The binder covered a largely helical surface of a polysaccharide pyruvyl transferase domain-containing protein from Weissella cibaria. A hydrophobic face on the target's N-terminal helix lay beside a second nonpolar patch, rimmed by lysines and arginines. All structures and binding effects described here were inferred by computation, and none was observed experimentally.

Target sequence: MRYKVKYFVQKAFWRILVPKDLKIEADKKVFVFIGTPLHGNLGDQAISEATNRMLQSKNRLTFEVSCKDIPASIPYLKRNLNNDSILVLQGGGSFGDLYQREAEYRRVIIKNFPNNRIIVFPQSTFFENDDFLRKEVLFYKKYKNVVIAARDEKSYAFLKEKFENKIILSPDIVMSLEISNDNGANRKGVITLFRQDKEKSVSNELRVLIDEQVRQCYKDVEESDTVIEGEVSKKDRLIILQDLWNRLAQRELIITDRLHGMVFGYITKTPTLVLKNNNGKIGAAYESWLSSCNWVEYWNPATESLISARRKIMSKSINSESMHMTMASGYGNLVSLLESEGD

Starting minibinder sequence: MTKEDREDLLDLLVEAAEKYFEKILKDNGDDDADDLRFFMRHLLEKLRELIKEFFEENGESKEDFEEFYEELTEAFKELLKKLIKRLKKR

Structure prediction before any mutation:
């Protein structure tokens, strides 16, 4: 038993501390995409998928480091990453005091790579605690190599006011995707994508009202969400996302209180009625990027019937070219950052 | 496993963790307590799964694993306090 114990300890530490998927050549410029999720939030998984696609689109050599692999990766990256290489940190809605583990991940990476360009990909912000905000501002002030992308005008204005770092405005990275549809001729029924967690903003009474109206208008009703149980590996990410996107693309209508429910409606060109969430992220994203999108609309079920809202959204033509121009313009700053590095 | 085997396992895990963190502290020079807590927490989380598997392979009960892991967690907390104290003296 004593030699089995010794062997186990040596093997365990080797397995924990040696990165498995990083094979970086020190003389090559690489992009390291760090902080990707393993949880079942498909909005965050879509952010990772879209980020990888944008990074790889110009034949960039790209590596992905999940949140759980950050500790093993830091010593390896410090030995093998040259100063011309760029670190990309996962975007989303975690830049603030509600997601302190994600904030910690960013700080540890930033502290350890002061000589590399670091780009925080498009984030929304929410700070309740003034002491936490003050500490974050002081931390980021020390690292001028960090650029922060805000994913909406509200977050942009806030970060620009509070942080000394370069702040850019860009759409949520998932809005860069375009998902093939089957012409829409076979679209049937409605899918709902509603929160069940602590960020839920739709009252039970309002939910009953919505459900009643949905069942009056549609026989085929699917109740779903953008969060699933269990882990989602890098390997399974696209398969799981594509399954959801295919289901959305086959519906006549999406109704959602989720930011990425709205964004998934946009990328699948599925008519989408959007309810507000309790921290304003949906409103900020909608007003910044989707207010001119003909297939994504706000709906207030307390003041407007589903039939009326459906009639309005279905009367509009899909304005894909206009939205492509909006997104091309919106991503301009982010694309410039990725291309402008001392080539 | 005997009581002696579990004590040896605990001692070896703490010793390996200390050597790893001493190397990190020496190499970085400016590490603060937040970095040490970050690395320690992730090490414990990964060790939990590996140790659970090791106990199962040796026919140990769930209760024995959980008792051991709690002892390990406390030992790592004491190691962290020791390392933070050394960091502050620098």
């Amino acid at each position: 038993m004593r030699y089995k114990v010794k062997y186990f300890v040596q093997k365990a530490f080797w397995r924990i501390l040696v990165p498995k998927d990083l094979k970086i050549e020190a003389d090559k410029k690489v992009f390291v995409f760090i902080g990707t999720p393993l949880h079942g939030n498909l909005g965050d998984q879509a952010i990772s998928e879209a980020t990888n696609r944008m990074l790889q689109s110009k034949n960039r050599l790209t590596f992905e480091v999940s949140c759980k692999d950050i500790p093993a990766s830091i010593p390896y990256l410090k030995r093998n990453l040259n100063n011309d290489s760029i670190l990309v940190l996962q975007g989303g809605g975690s830049f603030g005091d509600l997601y302190q583990r994600e904030a910690e991940y960013r700080r540890v990476i930033i502290k350890n790579f002061p000589n590399n360009r670091i780009i925080v990909f498009p984030q929304s912000t929410f700070f309740e605690n003034d002491d936490f905000l003050r500490k974050e501002v002081l931390f980021y002030k020390k690292y001028k190599n960090v650029v922060i992308a805000a994913r909406d005008e509200k977050s942009y204005a806030f970060l620009k006011e509070k942080f000394e770092n370069k702040i850019i405005l860009s759409p949520d990275i998932v809005m860069s995707l375009e998902i093939s549809n089957d012409n829409g001729a076979n679209r049937k029924g409605v899918i709902t994508l509603f929160r069940q967690d602590k960020e839920k903003s739709v009252s039970n009474e309002l939910r009953v009202l919505i459900d009643e109206q949905v069942r009056q208008c549609y026989k085929d009703v699917e109740e779903s969400d953008t969060v699933i149980e269990g882990e989602v590996s890098k390997k399974d990410r696209l398969i799981i996302l594509q399954d959801l996107w295919n289901r959305l693309a086959q519906r006549e209508l999406i109704i959602t209180d989720r930011l990425h429910g709205m964004v998934f409606g946009y990328i699948t060109k599925t008519p989408t009625l959007v309810l507000k969430n309790n921290n304003g992220k949906i409103g900020a994203a909608y007003e910044s990027w989707l207010s001119s999108c003909n297939w994504v609309e706000y709906w207030n079920p307390a003041t407007e019937s589903l039939i009326s809202a459906r009639r309005k959204i279905m009367s509009k033509s899909i304005n894909s070219e206009s939205m492509h121009m909006t997104m091309a313009s919106g991503y301009g700053n982010l694309v410039s950052l990725l291309e402008s590095e001392g080539d | 496993m005997t009581k002696e085997d579990r004590e040896d396992l605990l001692d070896l895990l703490v010793e390996a963790a200390e050597k790893y963190f001493e190397k990190i502290l020496k190499d970085n020079g400016d590490d603060d307590a937040d970095d040490l807590r970050f690395f320690m927490r992730h090490l414990l989380e990964k060790l939990r799964e590996l140790i659970k598997e090791f106990f199962e392979e040796n026919g140990e009960s769930k209760e024995d694993f959980e008792e051991f892991y709690e002892e390990l967690t406390e030992a790592f907390k004491e190691l962290l306090k020791k390392l933070i104290k050394r960091l502050k003296k620098r």

Mutations always refer to the binder, whose first two helices formed most of the interface. Each trial was built on and compared with the current lead, initially the starting design.

Trial 1, F39→L/R41→W/N58→V, reduced predicted binding. The smaller leucine at 39 still touched target P71 but no longer reached I74. Tryptophan at 41 gave up a salt bridge to target E104 and found no lasting partner, while valine at 58 traded a hydrogen bond to target K4 for contact with target M1. New contacts elsewhere apparently did not compensate, and the mutations were dropped.

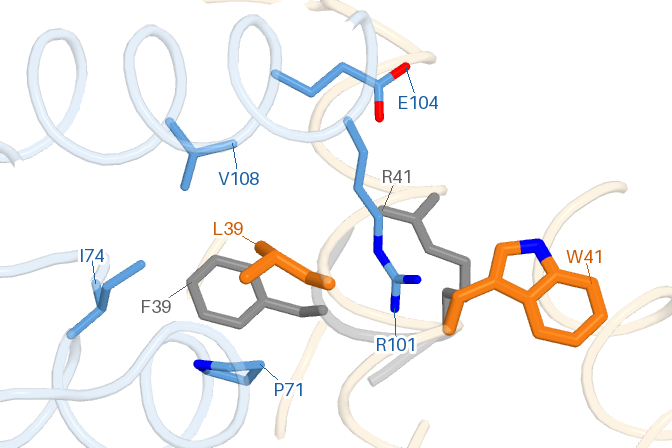
F39→L and R41→W near target P71, I74, R101 and E104, with old side chains in gray, new ones in orange and target residues in blue. Here and below, any dashes link polar atoms that lie close in one sampled model; the description keeps to bonds found in a majority of the models.

In trial 2, D8→F/D30→T/K46→N improved predicted binding. Aspartate at 8, in the first helix, had only grazed the target, whereas phenylalanine lay against its R2, V5 and K6. Loop position 30 lost a marginal contact with target K111. Asparagine at 46 stayed against target I16 and K68 but gave up the lysine's backbone hydrogen bond and its salt bridge to target D69. Added nonpolar contact or less positive charge near a basic surface may have helped, though no mutation was tested alone. This became the current lead.

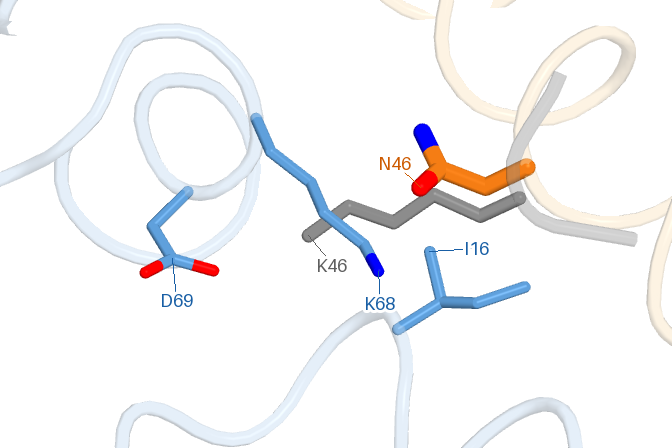
K46→N beside target I16, K68 and D69.

Trial 3 introduced F38→E/F39→I/F54→I, which was predicted to diminish binding sharply. The complex could not be modelled reliably, leaving only the old contacts as clues. In the second helix, F38 had rested among target I70, P71, E104, Y105 and V108, F39 against P71 and I74, and F54 against K4, V5 and F8. Removing these rings, and putting an acid near target E104, plausibly undermined both patches. The lead was kept.

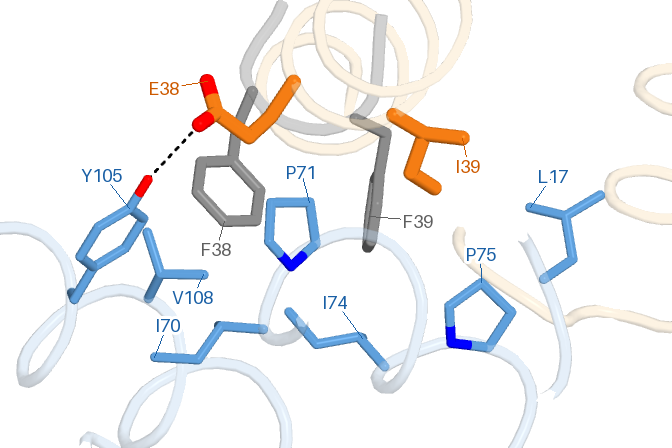
F38→E and F39→I with target I70, P71, I74, Y105 and V108.

With L13→M/A17→K/Y20→A in trial 4, predicted binding fell steeply. All the new first-helix side chains touched target F13, and alanine retained the tyrosine's contact with target L17, so the contacts alone explained little. A charged lysine against an aromatic ring and the loss of tyrosine's bulk were possible costs. The set was discarded.

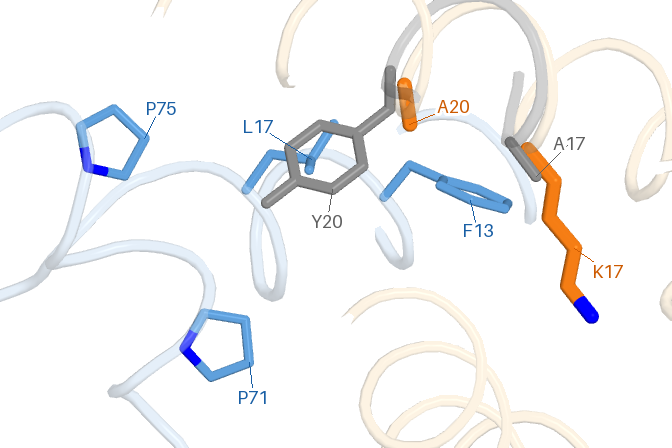
Y20→A and A17→K near target F13 and L17.

Trial 5, F8→Q/L13→M/F38→R, was predicted to be very harmful. Arginine at 38 formed a salt bridge with target E104, but it left I70, P71 and Y105, and binder R41 lost its own bridge to E104. Glutamine at 8 no longer reached target K6, while methionine at 13 again added target F13. A relocated salt bridge was probably poor payment for a well-seated ring, and the lead stood.

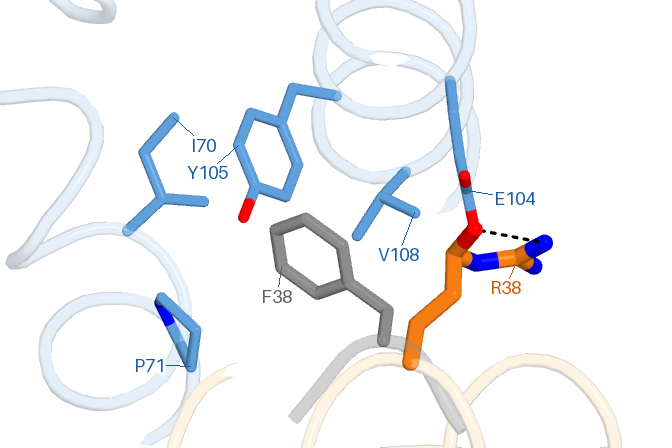
F38→R among target I70, P71, E104, Y105 and V108.

Predicted binding was essentially unchanged by L12→E/G29→P/K88→E in trial 6. Glutamate at 12 kept the leucine's contacts with target K6 and V9 and also touched V5, perhaps because its carbon stem could lie on the valines while its charge suited the nearby lysine. Positions 29 and 88 had no persistent target contact before or after. The mutations were not retained.

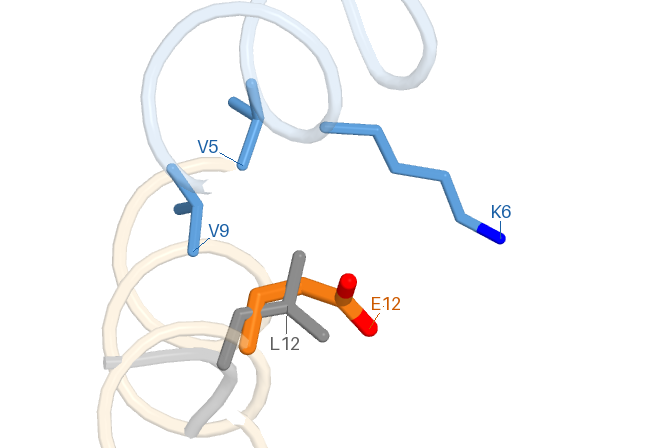
L12→E alongside target V5, K6 and V9.

For trial 7, E4→V/L9→V/F54→V greatly reduced predicted binding. No dependable binding geometry emerged. Binder E4 had only brushed target R2, but binder L9 and F54 had both covered target V5 and F8, from different helices. Short, branched valines probably could not fill that space, and they also favor helices less. The lead remained in place.

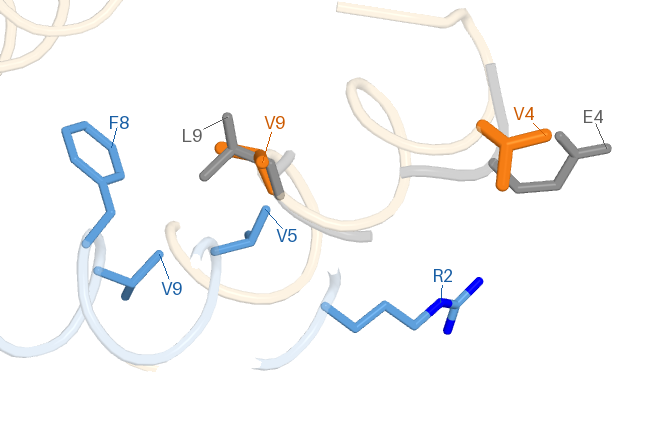
L9→V and E4→V near target R2, V5, F8 and V9.

Trial 8 tested D5→E/L13→W/I51→E, and predicted binding was much reduced. Position 5 still touched target M1. Tryptophan at 13 extended beyond target V9 to F8 and A12, but binder A17 and L47 lost target F13, suggesting that its bulk disturbed the fit. Glutamate at 51 put a charge against target F8 where isoleucine had offered a nonpolar surface. None was carried forward.

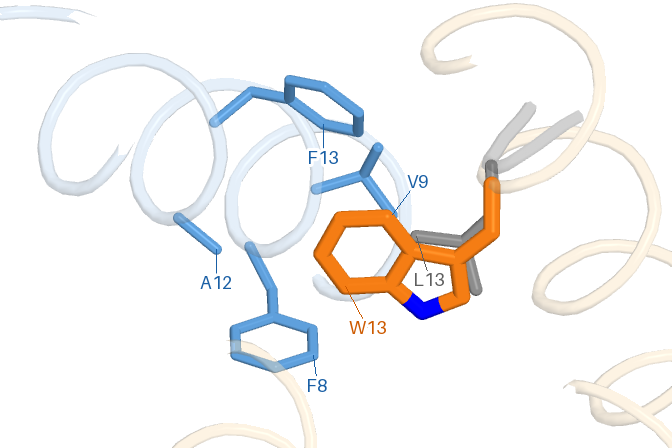
L13→W with target F8, V9, A12 and F13.

D34→N/L43→K/F54→V, in trial 9, was predicted to weaken binding severely. The model gave no trustworthy placement of the binder. D34 had been peripheral, just reaching target K111, whereas L43 had nestled against target F13, I16 and L17. Lysine there would have to shed water without an acidic partner, though the shrinking of position 54 could also have been responsible. The set was dropped.

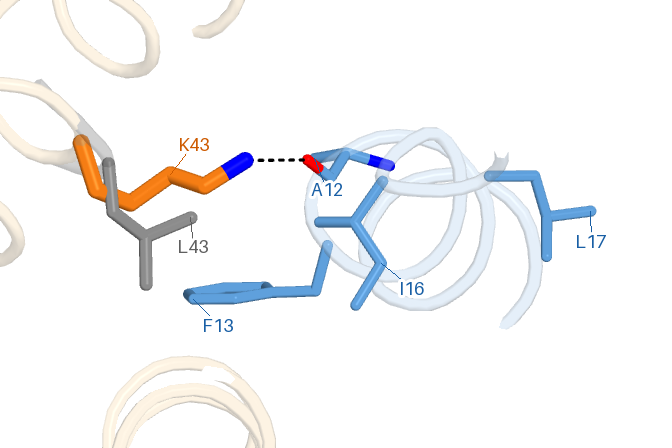
L43→K facing target A12, F13, I16 and L17.

A large loss of predicted binding followed D5→S/L9→M/L47→R in trial 10. Serine at 5 nearly let go of target M1, while methionine at 9 preserved the contacts with target V5 and F8. Arginine at 47 hydrogen-bonded to the backbone of target A12 and stayed on I16, but abandoned F13. That bond may not have repaid the cost of a charge on this oily face. The lead did not change.

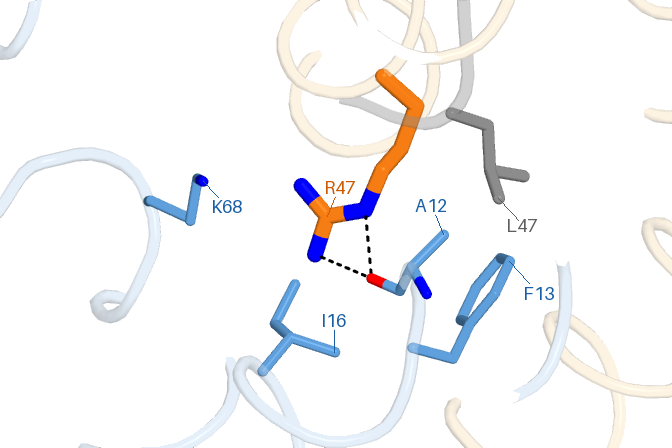
L47→R near target A12, F13 and I16.

Trial 11, L12→A/Y20→Q/I51→V, was predicted to be harmful. Alanine at 12 kept target V9 but lost K6, glutamine at 20 touched target F13 as well as L17, and valine at 51 remained on target F8. Binder D35 also lost contacts with target K111 and N112. Smaller side chains may have covered the target helix less fully, and they were not adopted.

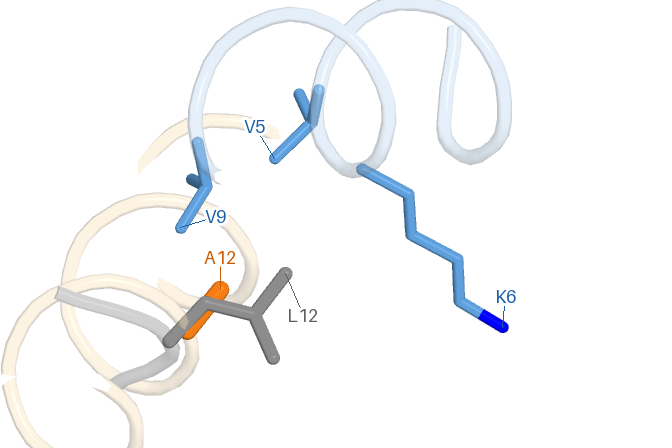
L12→A opposite target V5, K6 and V9.

In trial 12, I24→L/F38→Y was predicted to boost binding. Leucine at 24 met target P75 as isoleucine had, and tyrosine at 38 kept all of the phenylalanine's neighbors. No new contact accounted for the gain. Leucine's preference for helices, or a hydroxyl suited to the polar rim near target E104, might have contributed. This became the current lead.

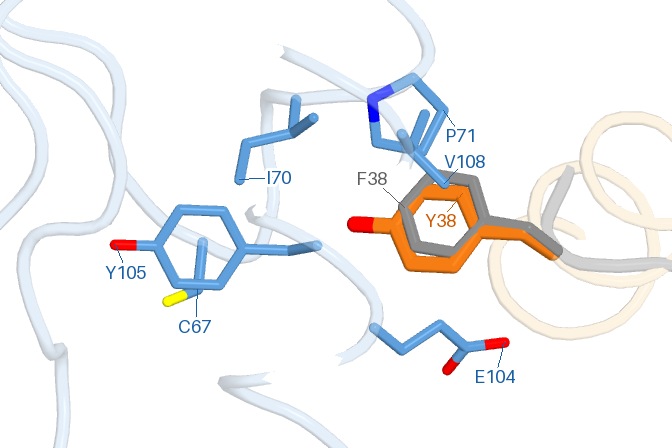
F38→Y among target I70, P71, E104, Y105 and V108.

The mutations of trial 13, F8→A/L12→Q/F54→Y, were predicted to be harmless. Alanine at 8 only skimmed target V5, glutamine at 12 kept just target K6, and tyrosine at 54 kept just target F8. Tolerance of these losses suggested that binder F8 was not essential, and that a ring against target F8 might suffice at 54. With no gain, the lead was kept.

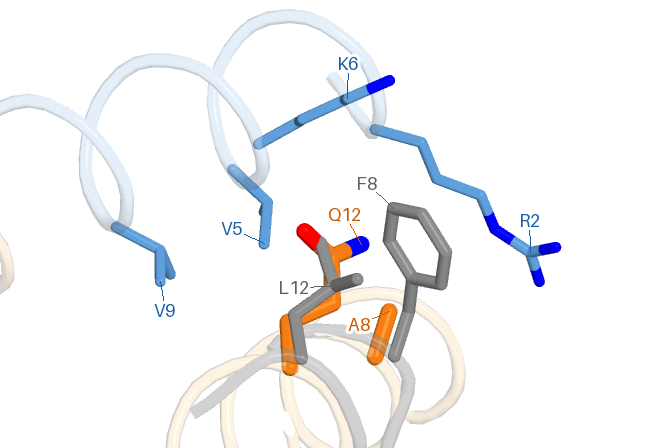
L12→Q and F8→A beside target R2, V5, K6 and V9.

Trial 14, A16→E/L25→I/N28→D, improved predicted binding. Glutamate at 16 reached target V9 in addition to F13, while position 25 remained without a stable target contact. Aspartate at 28 preserved a backbone hydrogen bond with target K78, and added contact with P75 and a salt bridge to R79. Matching that basic rim was a plausible benefit, though it was not isolated. This became the current lead.

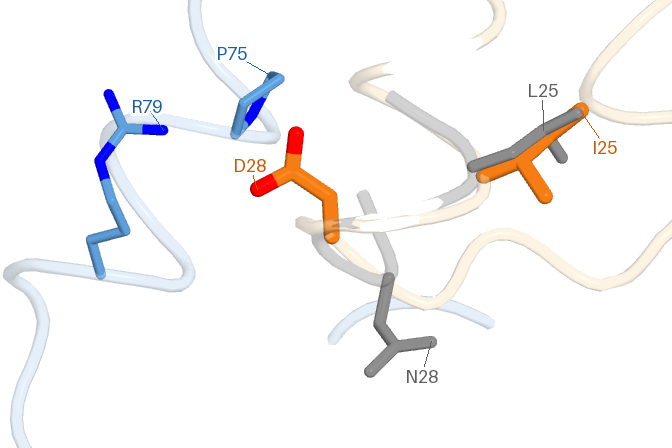
N28→D and L25→I near target P75 and R79.

That design was the best overall, combining D8→F/A16→E/I24→L/L25→I/N28→D/D30→T/F38→Y/K46→N. Its interface was modelled with confidence, and its predicted binding was far better than the starting design's.

Final sequence: MTKEDREFLLDLLVEEAEKYFEKLIKDDGTDDADDLRYFMRHLLENLRELIKEFFEENGESKEDFEEFYEELTEAFKELLKKLIKRLKKR

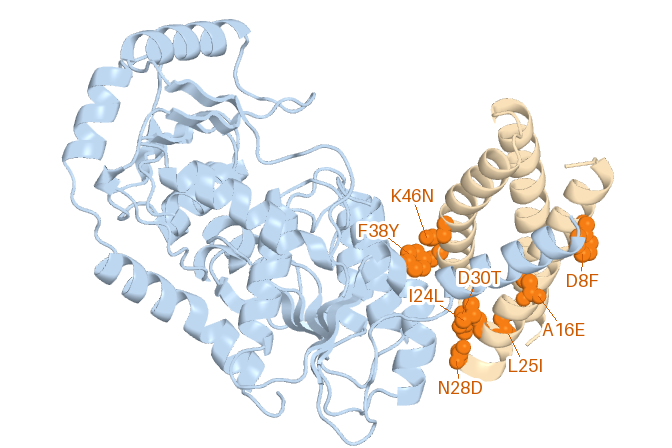
The whole final complex, with the target in pale blue, the binder in pale orange and side chains that differ from the start as orange spheres.

Although mutations were tested only in groups, the predictions favored nonpolar coverage of target V5, F8, V9, F13 and I16, supplied by leucines at binder positions 9, 13, 43, 47 and 50, isoleucine at 51 and an aromatic ring at 54. They also favored rings at binder 38 and 39 around target P71, and tyrosine at 20 against target L17. At the rim, binder aspartates 28, 32 and 35 complemented target R79 and K111, while binder R41 and E45 paired with target E104 and R101. Binder positions 8 and 12 were more forgiving. The changes to avoid, by these predictions, were charges at 17, 38, 43, 47 or 51, bulkier residues at 13, and smaller side chains at 9, 20, 39 or 54.